User: What chemical problem does this site on the YfbM family protein from unclassified Roseateles pose for a nanobody?

The target sequence is: MGLYASFRPIDEDTAQSLRDDPEAIERLYDEEEEIEDPADLGIVDVDKAWHGLHFLLSAIAEAAGAGEDAPLAQAVLGGDPVSEDEDVRVLDAAKVREIADALATITEDQLRQAFDPEAMAAADIYPDIWVRDGEEALDYLLHYFPALAGFYRATAASGRGALLSIG

The starting nanobody is: QVQLVESGGGLVQAGDSLRLSCAASGLRFRLSTLGWFRQAPGREREFVASINMLGKTRYGTDSVKGRFAISRDNAKNTMYLQMNSLKPEDTAVYYCAARDMSNVLGNFQYWGQGTQVTVSS

Predicted starting complex, target first:
Amino acid sequence: MGLYASFRPIDEDTAQSLRDDPEAIERLYDEEEEIEDPADLGIVDVDKAWHGLHFLLSAIAEAAGAGEDAPLAQAVLGGDPVSEDEDVRVLDAAKVREIADALATITEDQLRQAFDPEAMAAADIYPDIWVRDGEEALDYLLHYFPALAGFYRATAASGRGALLSIG
Amino acid sequence: QVQLVESGGGLVQAGDSLRLSCAASGLRFRLSTLGWFRQAPGREREFVASINMLGKTRYGTDSVKGRFAISRDNAKNTMYLQMNSLKPEDTAVYYCAARDMSNVLGNFQYWGQGTQVTVSS
Repeated sequence: MGLYASFRPIDEDTAQSLRDDPEAIERLYDEEEEIEDPADLGIVDVDKAWHGLHFLLSAIAEAAGAGEDAPLAQAVLGGDPVSEDEDVRVLDAAKVREIADALATITEDQLRQAFDPEAMAAADIYPDIWVRDGEEALDYLLHYFPALAGFYRATAASGRGALLSIG
Repeated sequence: QVQLVESGGGLVQAGDSLRLSCAASGLRFRLSTLGWFRQAPGREREFVASINMLGKTRYGTDSVKGRFAISRDNAKNTMYLQMNSLKPEDTAVYYCAARDMSNVLGNFQYWGQGTQVTVSS
């Protein structure tokens, strides 16, 4: 059993509804079940890569002199929690555009340079495969990065915010 | 807001066992790395043990590793430290600590107030 991360575009009315009533998330999921292909709703799943991607992007931001508030550091685990367990978070449209712009500047070489299996193990980066799998684990992260960047680019182009969930 | 509250400390004799508890609220407990540190008077705080979201444990020294066991109960949002074969040098204030999954630097962000453990000879 694993922890997977999903990214959903949402408009402001939906974001406000979730802030007012956390149980509204169940209604959103019910409406999504009526659609045969989640990709038609702009939903992206990055599998178990989320924590590793967060590490790489945070390291790139730090190397550029930015802190944990930098757009890159918010791409995977940013946003405001909308539930008591904090597994669900929302980003407004302005923040989505800012993150999309930052992700568009990231090269594969930067991601490779940020990959540090020993540091990732020491920081307890899920699912703790980094030292064991080495370059294969890096290739796994590189496989999912375009999906993450593509989500933000498409969502920003539509002028929407984002709902981030881990579960 | 995050709160970590230790309990279970006290005065015991060398050779005794003691179990410390850390009750947590205000954080994503299941997705956090949890740890125990201790500080004896006049000494620097030292790492005792940690347990990550996968249940993987780490211990600060070999002398602790064989005698202490860290565990977590995600249903109760509580972390434990079982301390066996206690020695006078284990006398310290014990602190629980937590690190949220967004923190990639490996440092602990949240700290309890501490519970005193005193081991007499």

Expert: The site mixes acidic side chains, which need polar partners when they leave water, with aromatic and aliphatic surfaces that suit nonpolar ones. At the start, binder Thr33, Asn52, Arg58 and Arg99 surround target Asp124, while binder Arg30 and Lys56 pair with target Asp87 and Asp128, respectively. Binder Met53 and Leu54 cover target Tyr126, and CDR3 lies along the target helix running from Trp50 to Ser58.

All structures and outcomes here come from computation rather than measurement. Numbering is sequential along each chain, with no antibody scheme.

User: What does the first trial, Thr33→Ile in CDR1, do?

Expert: It scores level with the start, so threonine stays. Isoleucine still rests against target Asp124 but has no hydroxyl to hydrogen-bond with it. The pose shifts: binder Asn52 also lets go of Asp124, while binder Met53 and Leu54 reach target Leu3. New nonpolar contact may offset the lost bonds.

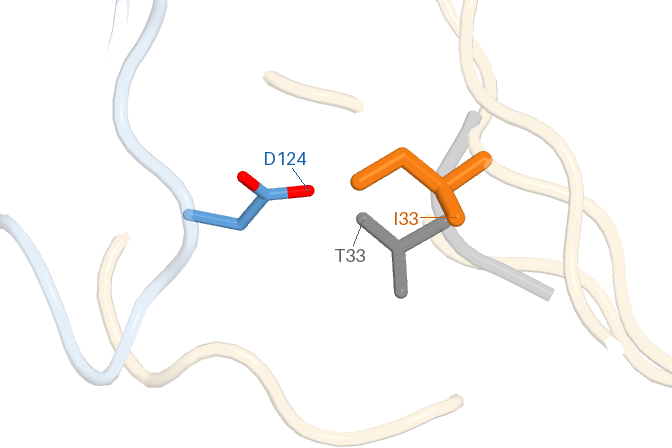
Thr33→Ile beside target Asp124, with the old side chain gray, the new one orange and the target blue. The close-ups each come from a single predicted structure, whose polar contacts are dashed; a bond that most other predictions lack is treated as absent in the text.

User: What about Gly55→Asp in CDR2 together with Val104→Thr in CDR3?

Expert: Predicted binding is stronger, and both substitutions enter the best design so far. Position 55 has no lasting target contact as either residue. Valine at 104 touches target Phe55 and Ser58, whereas threonine, similar in shape but more polar, keeps only Phe55. Binder Arg28 also settles against target Asp87. These contacts do not clearly explain the gain, and neither substitution can be credited alone.

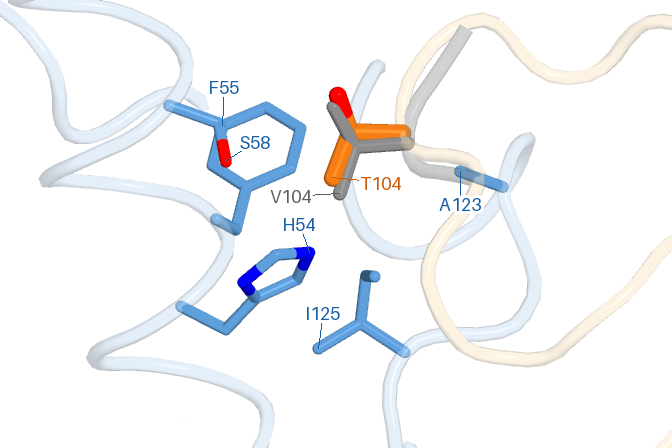
Val104→Thr with target His54, Phe55, Ser58, Ala123 and Ile125.

User: How does Thr104→Ser fare?

Expert: It scores far below the best design so far. Serine keeps the hydroxyl and still meets target Phe55, but it lacks threonine's methyl group, and binder Arg28 stops leaning on target Asp87. The branched side chain probably fills this space better or steadies the loop.

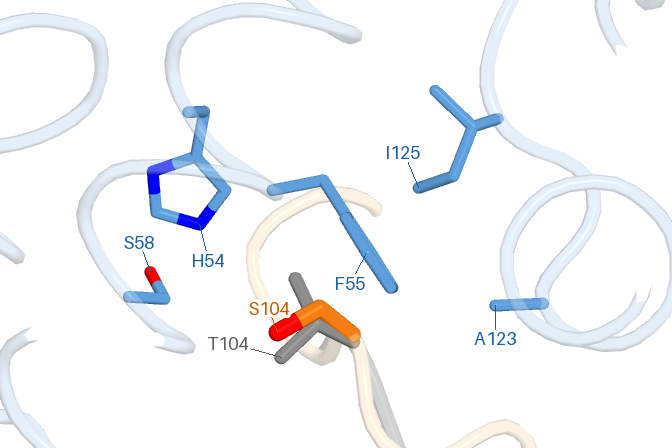
Thr104→Ser among target His54, Phe55, Ser58, Ala123 and Ile125.

User: And Thr104→Met?

Expert: Predicted binding is much weaker, so Thr104 remains. Methionine reaches target His54 and Ile125 as well as Phe55, and binder Arg28 and Met53 gain contacts elsewhere. Extra contact is evidently not enough. Taken with serine, this suggests that the position prefers a compact, branched shape to either a smaller or a longer, flexible one.

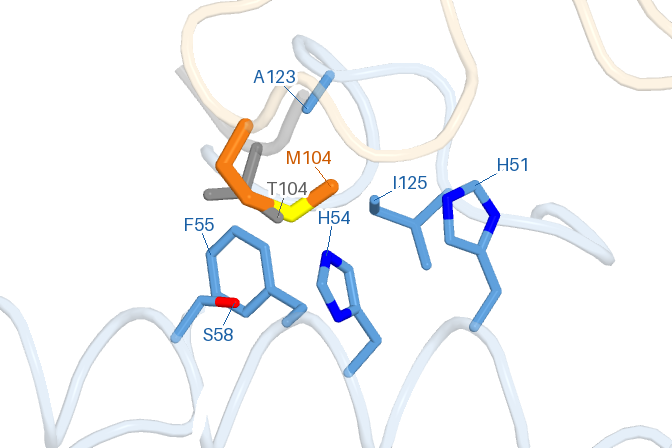
Thr104→Met near target His51, His54, Phe55, Ser58 and Ile125.

User: What happens with Gly106→Asn, further along CDR3?

Expert: It is predicted to be harmless, but brings no gain and is not kept. Glycine only grazes target Ala122 and Ala123, while asparagine rests against Ala122. There seems to be room for a modest side chain, though an alanine methyl offers an amide little.

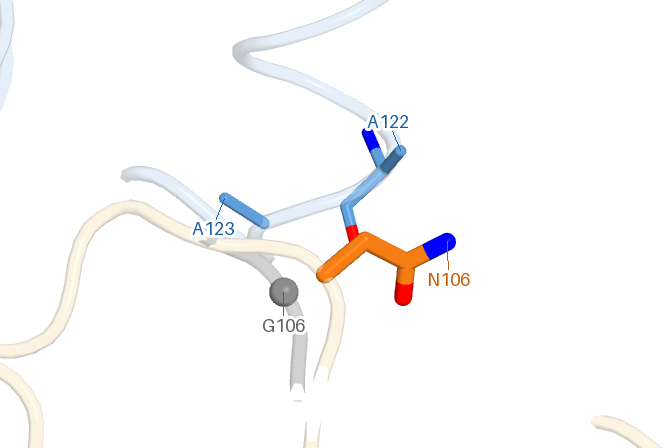
Gly106→Asn next to target Ala122 and Ala123.

User: How do Arg28→Tyr in CDR1 and Arg99→Lys in CDR3 do together?

Expert: The pair is inferior by the score, and both arginines stay. Tyr28 gives up a salt bridge to target Asp87, although it removes a like charge near target Arg89, lies against Glu86 and Asp87, and hydrogen-bonds to the target backbone at Ser83 and Glu86. Lys99 keeps the salt bridge to target Asp124 but loses arginine's contact with Ala123. Either loss could be responsible.

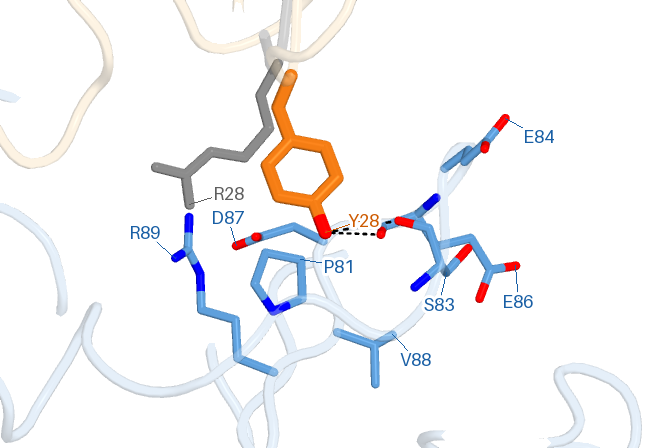
Arg28→Tyr with target Ser83, Glu86, Asp87 and Arg89.

User: What is the effect of Asn103→Trp in CDR3?

Expert: It is predicted to be harmful and is dropped. Asparagine just brushes target Ala123, and tryptophan just brushes target Glu68, so the large ring finds no real seat. Meanwhile, packing is lost between binder Met101 and target Ile166, and between binder Arg28 and target Asp87. The bulk may disturb the fit without burying useful surface.

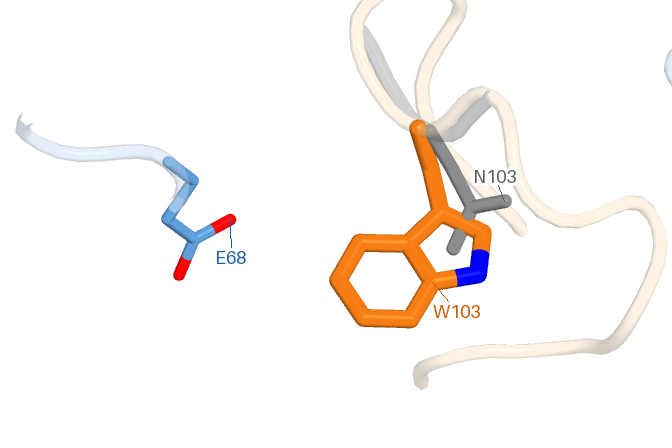
Asn103→Trp and target Glu68.

User: What about Met53→Leu in CDR2?

Expert: Predicted binding is essentially unchanged, and methionine stays. Both side chains lie against target Tyr126, which suggests that this ring accepts either shape of medium-sized hydrophobic partner.

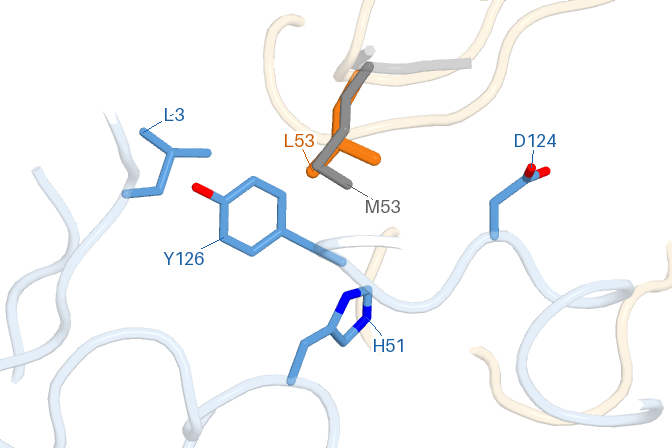
Met53→Leu among target Leu3, His51, Asp124 and Tyr126.

User: What comes of combining Arg30→Phe in CDR1 with Gly106→Tyr?

Expert: This trial scores far below the best design so far, and neither substitution is kept. In the current pose Arg30 only skims target Leu3, while phenylalanine presses against the acidic target Glu86 and Asp87. Tyr106 covers target Ala122 and Ala123, and binder Arg99 loses its salt bridge to target Asp124. A nonpolar ring beside carboxylates and a broken ion pair are both plausible costs, but the trial cannot separate them.

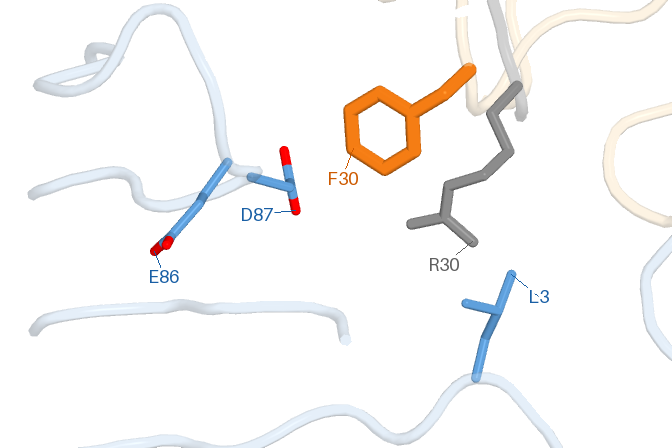
Arg30→Phe with target Leu3, Glu86 and Asp87.

User: How does Arg58→Lys in CDR2 compare?

Expert: It is neutral by the score, so arginine remains. Arginine forms a salt bridge with target Asp124, whereas lysine hardly reaches that residue or Ala121. This particular bridge appears dispensable, perhaps because other binder side chains already serve the carboxylate.

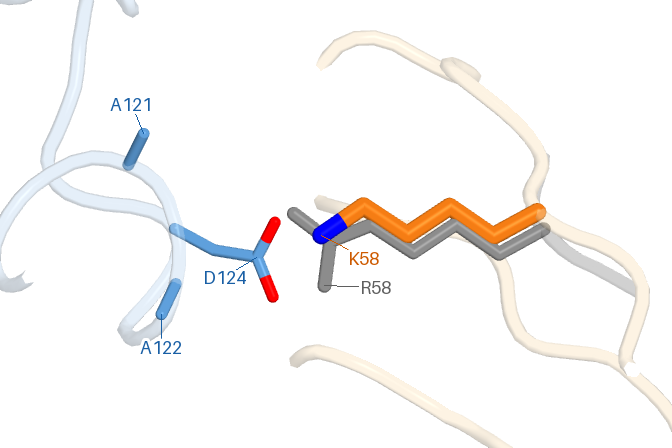
Arg58→Lys near target Ala121, Ala122 and Asp124.

User: And Leu54→Glu, in the same loop?

Expert: It scores above the best design so far and is carried forward. Glutamate preserves leucine's contact with target Tyr126 and Pro127 and adds a hydrogen bond to the backbone of target Asp128. Its carbon stem probably supplies the packing while its tip accepts the bond, which would explain how an acid suits an acidic loop. Elsewhere, binder Arg28 trades its salt bridge with target Asp87 for contact with Glu86.

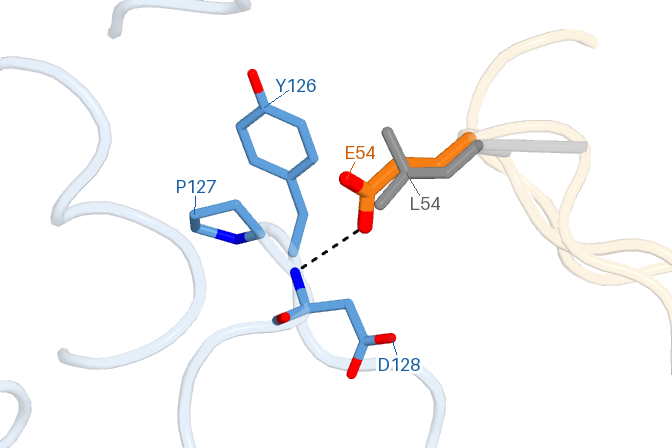
Leu54→Glu beside target Tyr126, Pro127 and Asp128.

User: What does Thr33→Tyr do to that design?

Expert: The score hardly moves, and Thr33 stays. Tyrosine hydrogen-bonds to the backbone of target Asp124, still rests on that residue and extends to target His51. Binder Gly26, Arg30 and Leu31 gain contacts, but binder Glu54 loses its hold on target Pro127 and Asp128. Gains in one loop may cancel losses in the other.

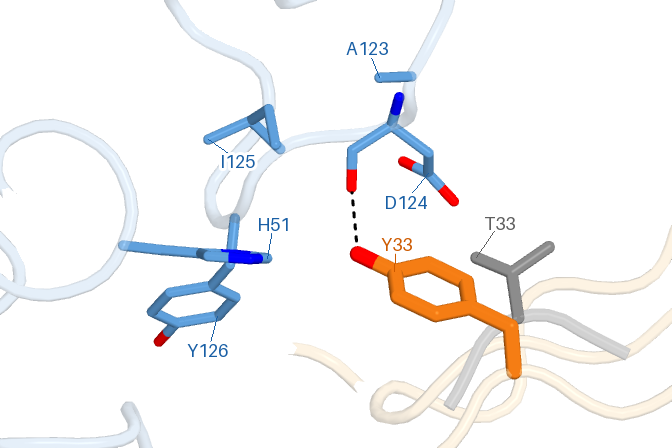
Thr33→Tyr with target His51, Ala123, Asp124 and Tyr126.

User: What about Glu54→Val along with Ser102→Met in CDR3?

Expert: Predicted binding is weaker, so both are set aside. Val54 still touches target Tyr126 but loses Pro127 and the backbone bond to Asp128. Met102 keeps serine's backbone bond to target His54 and its contact with Leu77, and adds packing against His54. Binder Thr33, Arg58 and Arg99 also shed contacts. Losing glutamate's reach is a reasonable explanation, though methionine may contribute.

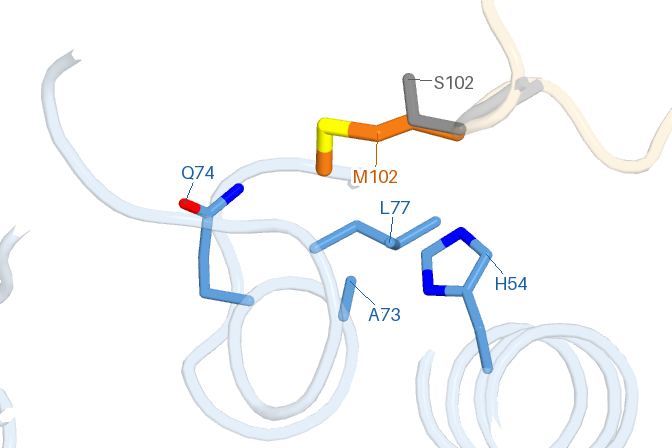
Ser102→Met among target His54, Ala73, Gln74 and Leu77.

User: And Arg58→Gly with Ser102→Leu?

Expert: Together they score below the best design so far and are not kept. Gly58 gives up the salt bridge to target Asp124 and a hydrogen bond to the backbone of Ala121. Leu102 makes the same contacts as serine, while binder Glu54 slips off target Pro127. Since lysine at 58 is tolerated without the bridge, glycine's flexibility or the bulk at 102 may matter more, but neither is tested alone.

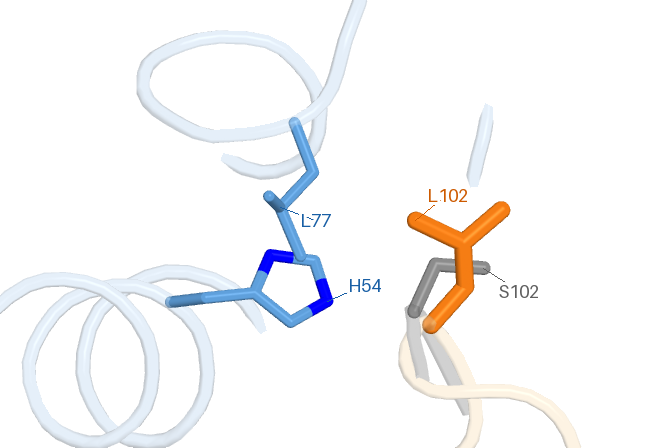
Ser102→Leu next to target His54 and Leu77.

User: How does Met101→Ala in CDR3 turn out?

Expert: It is predicted to be helpful and joins the best design so far. Alanine abandons methionine's contacts with target Trp50, Leu77 and Ile166 but retains the backbone hydrogen bond to His51. Binder Arg28 now lies against target Leu77 and bonds to its backbone, while binder Arg30 bonds to the backbone of target Ile166. The smaller side chain may let CDR1 settle more favorably, repaying the lost hydrophobic contact.

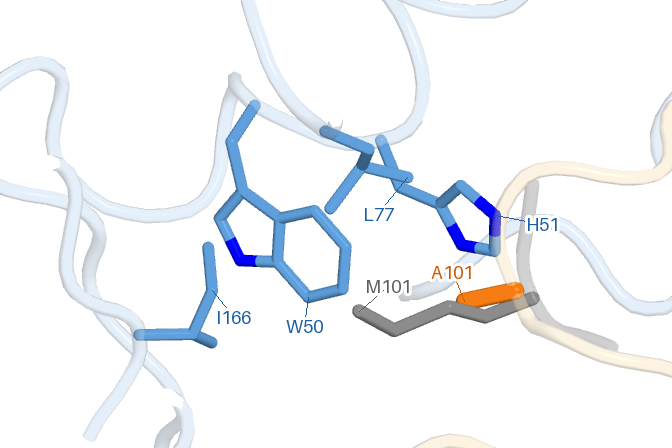
Met101→Ala with target Trp50, His51, Leu77 and Ile166.

User: What does Leu105→Ile in CDR3 change?

Expert: It makes no appreciable difference to the score, and leucine stays. Leucine makes only glancing contact with target Glu62, as isoleucine does with target Ala123. With so little engagement, the branching pattern probably matters little.

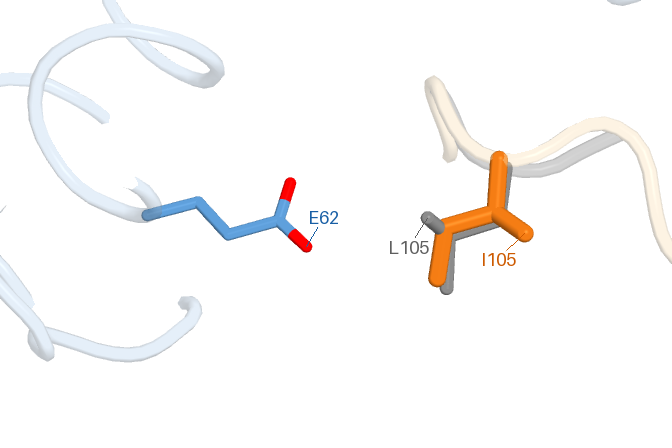
Leu105→Ile and target Glu62.

User: What about Asn52→Lys in CDR2?

Expert: Predicted binding is about the same, so Asn52 is retained. Lysine replaces a hydrogen bond to target Asp124 with salt bridges to Asp124 and Asp128. However, binder Arg58 loses its own bridge to Asp124, and binder Glu54 loses its bond to the Asp128 backbone. The new charge seems to displace existing interactions about as much as it adds to them.

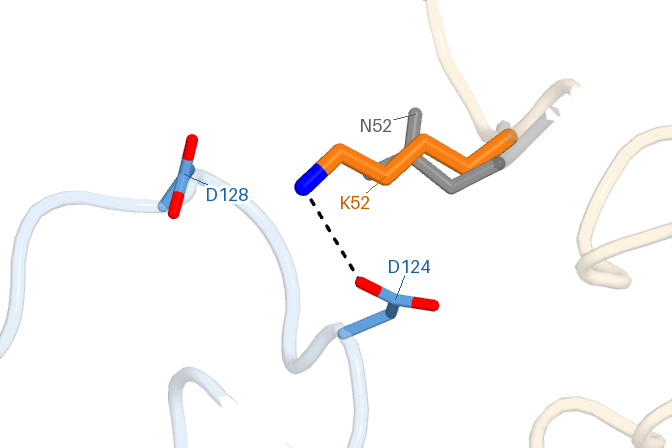
Asn52→Lys near target Asp124 and Asp128.

User: Which design is best overall?

Expert: The one carrying Leu54→Glu, Gly55→Asp, Met101→Ala and Val104→Thr scores far above the start, and its interface is predicted with confidence.

Its sequence is: QVQLVESGGGLVQAGDSLRLSCAASGLRFRLSTLGWFRQAPGREREFVASINMEDKTRYGTDSVKGRFAISRDNAKNTMYLQMNSLKPEDTAVYYCAARDASNTLGNFQYWGQGTQVTVSS

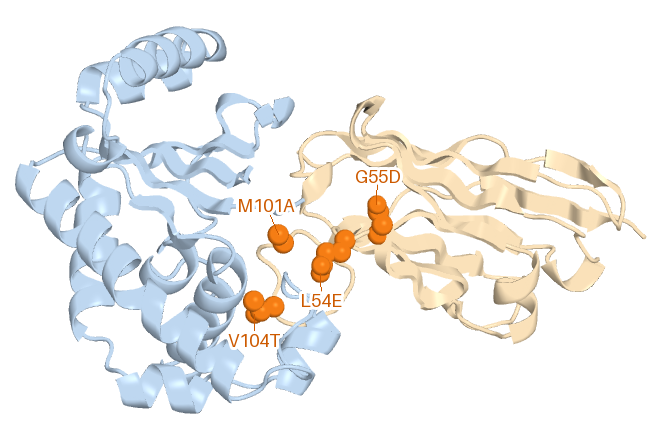
The whole final complex, with the target pale blue, the binder pale orange and the side chains that differ from the start as orange spheres.

User: What does this target want from a binder?

Expert: The predictions favor polar and basic partners around target Asp124, supplied by binder Thr33, Asn52, Arg58 and Arg99, with binder Lys56 pairing with target Asp128. Positions 33, 52 and 58 tolerate some change, and extra positive charge at 52 brings no gain. Over target Tyr126 and Pro127, they favor methionine or leucine at binder position 53 and glutamate at 54, which can both pack and bond to the backbone.

Along the target helix, binder positions 101 and 102 make backbone hydrogen bonds to target His51 and His54. Alanine is favored over methionine at 101. Serine is the safer choice at 102, although larger residues appear only in paired substitutions. Against target Phe55, binder position 104 does best with a compact, branched side chain such as threonine. In CDR1, Arg28 and Arg30 bond to the target backbone, Arg30 pairs with target Asp87, and binder Leu31 rests against target Asp87 and Ile166.

The predictions argue against serine or methionine at 104, tryptophan at 103, and the combinations of Tyr28 with Lys99 and Phe30 with Tyr106. Overall, they favor side chains that fit the available space and leave neighboring polar contacts intact over those that simply touch more of the target.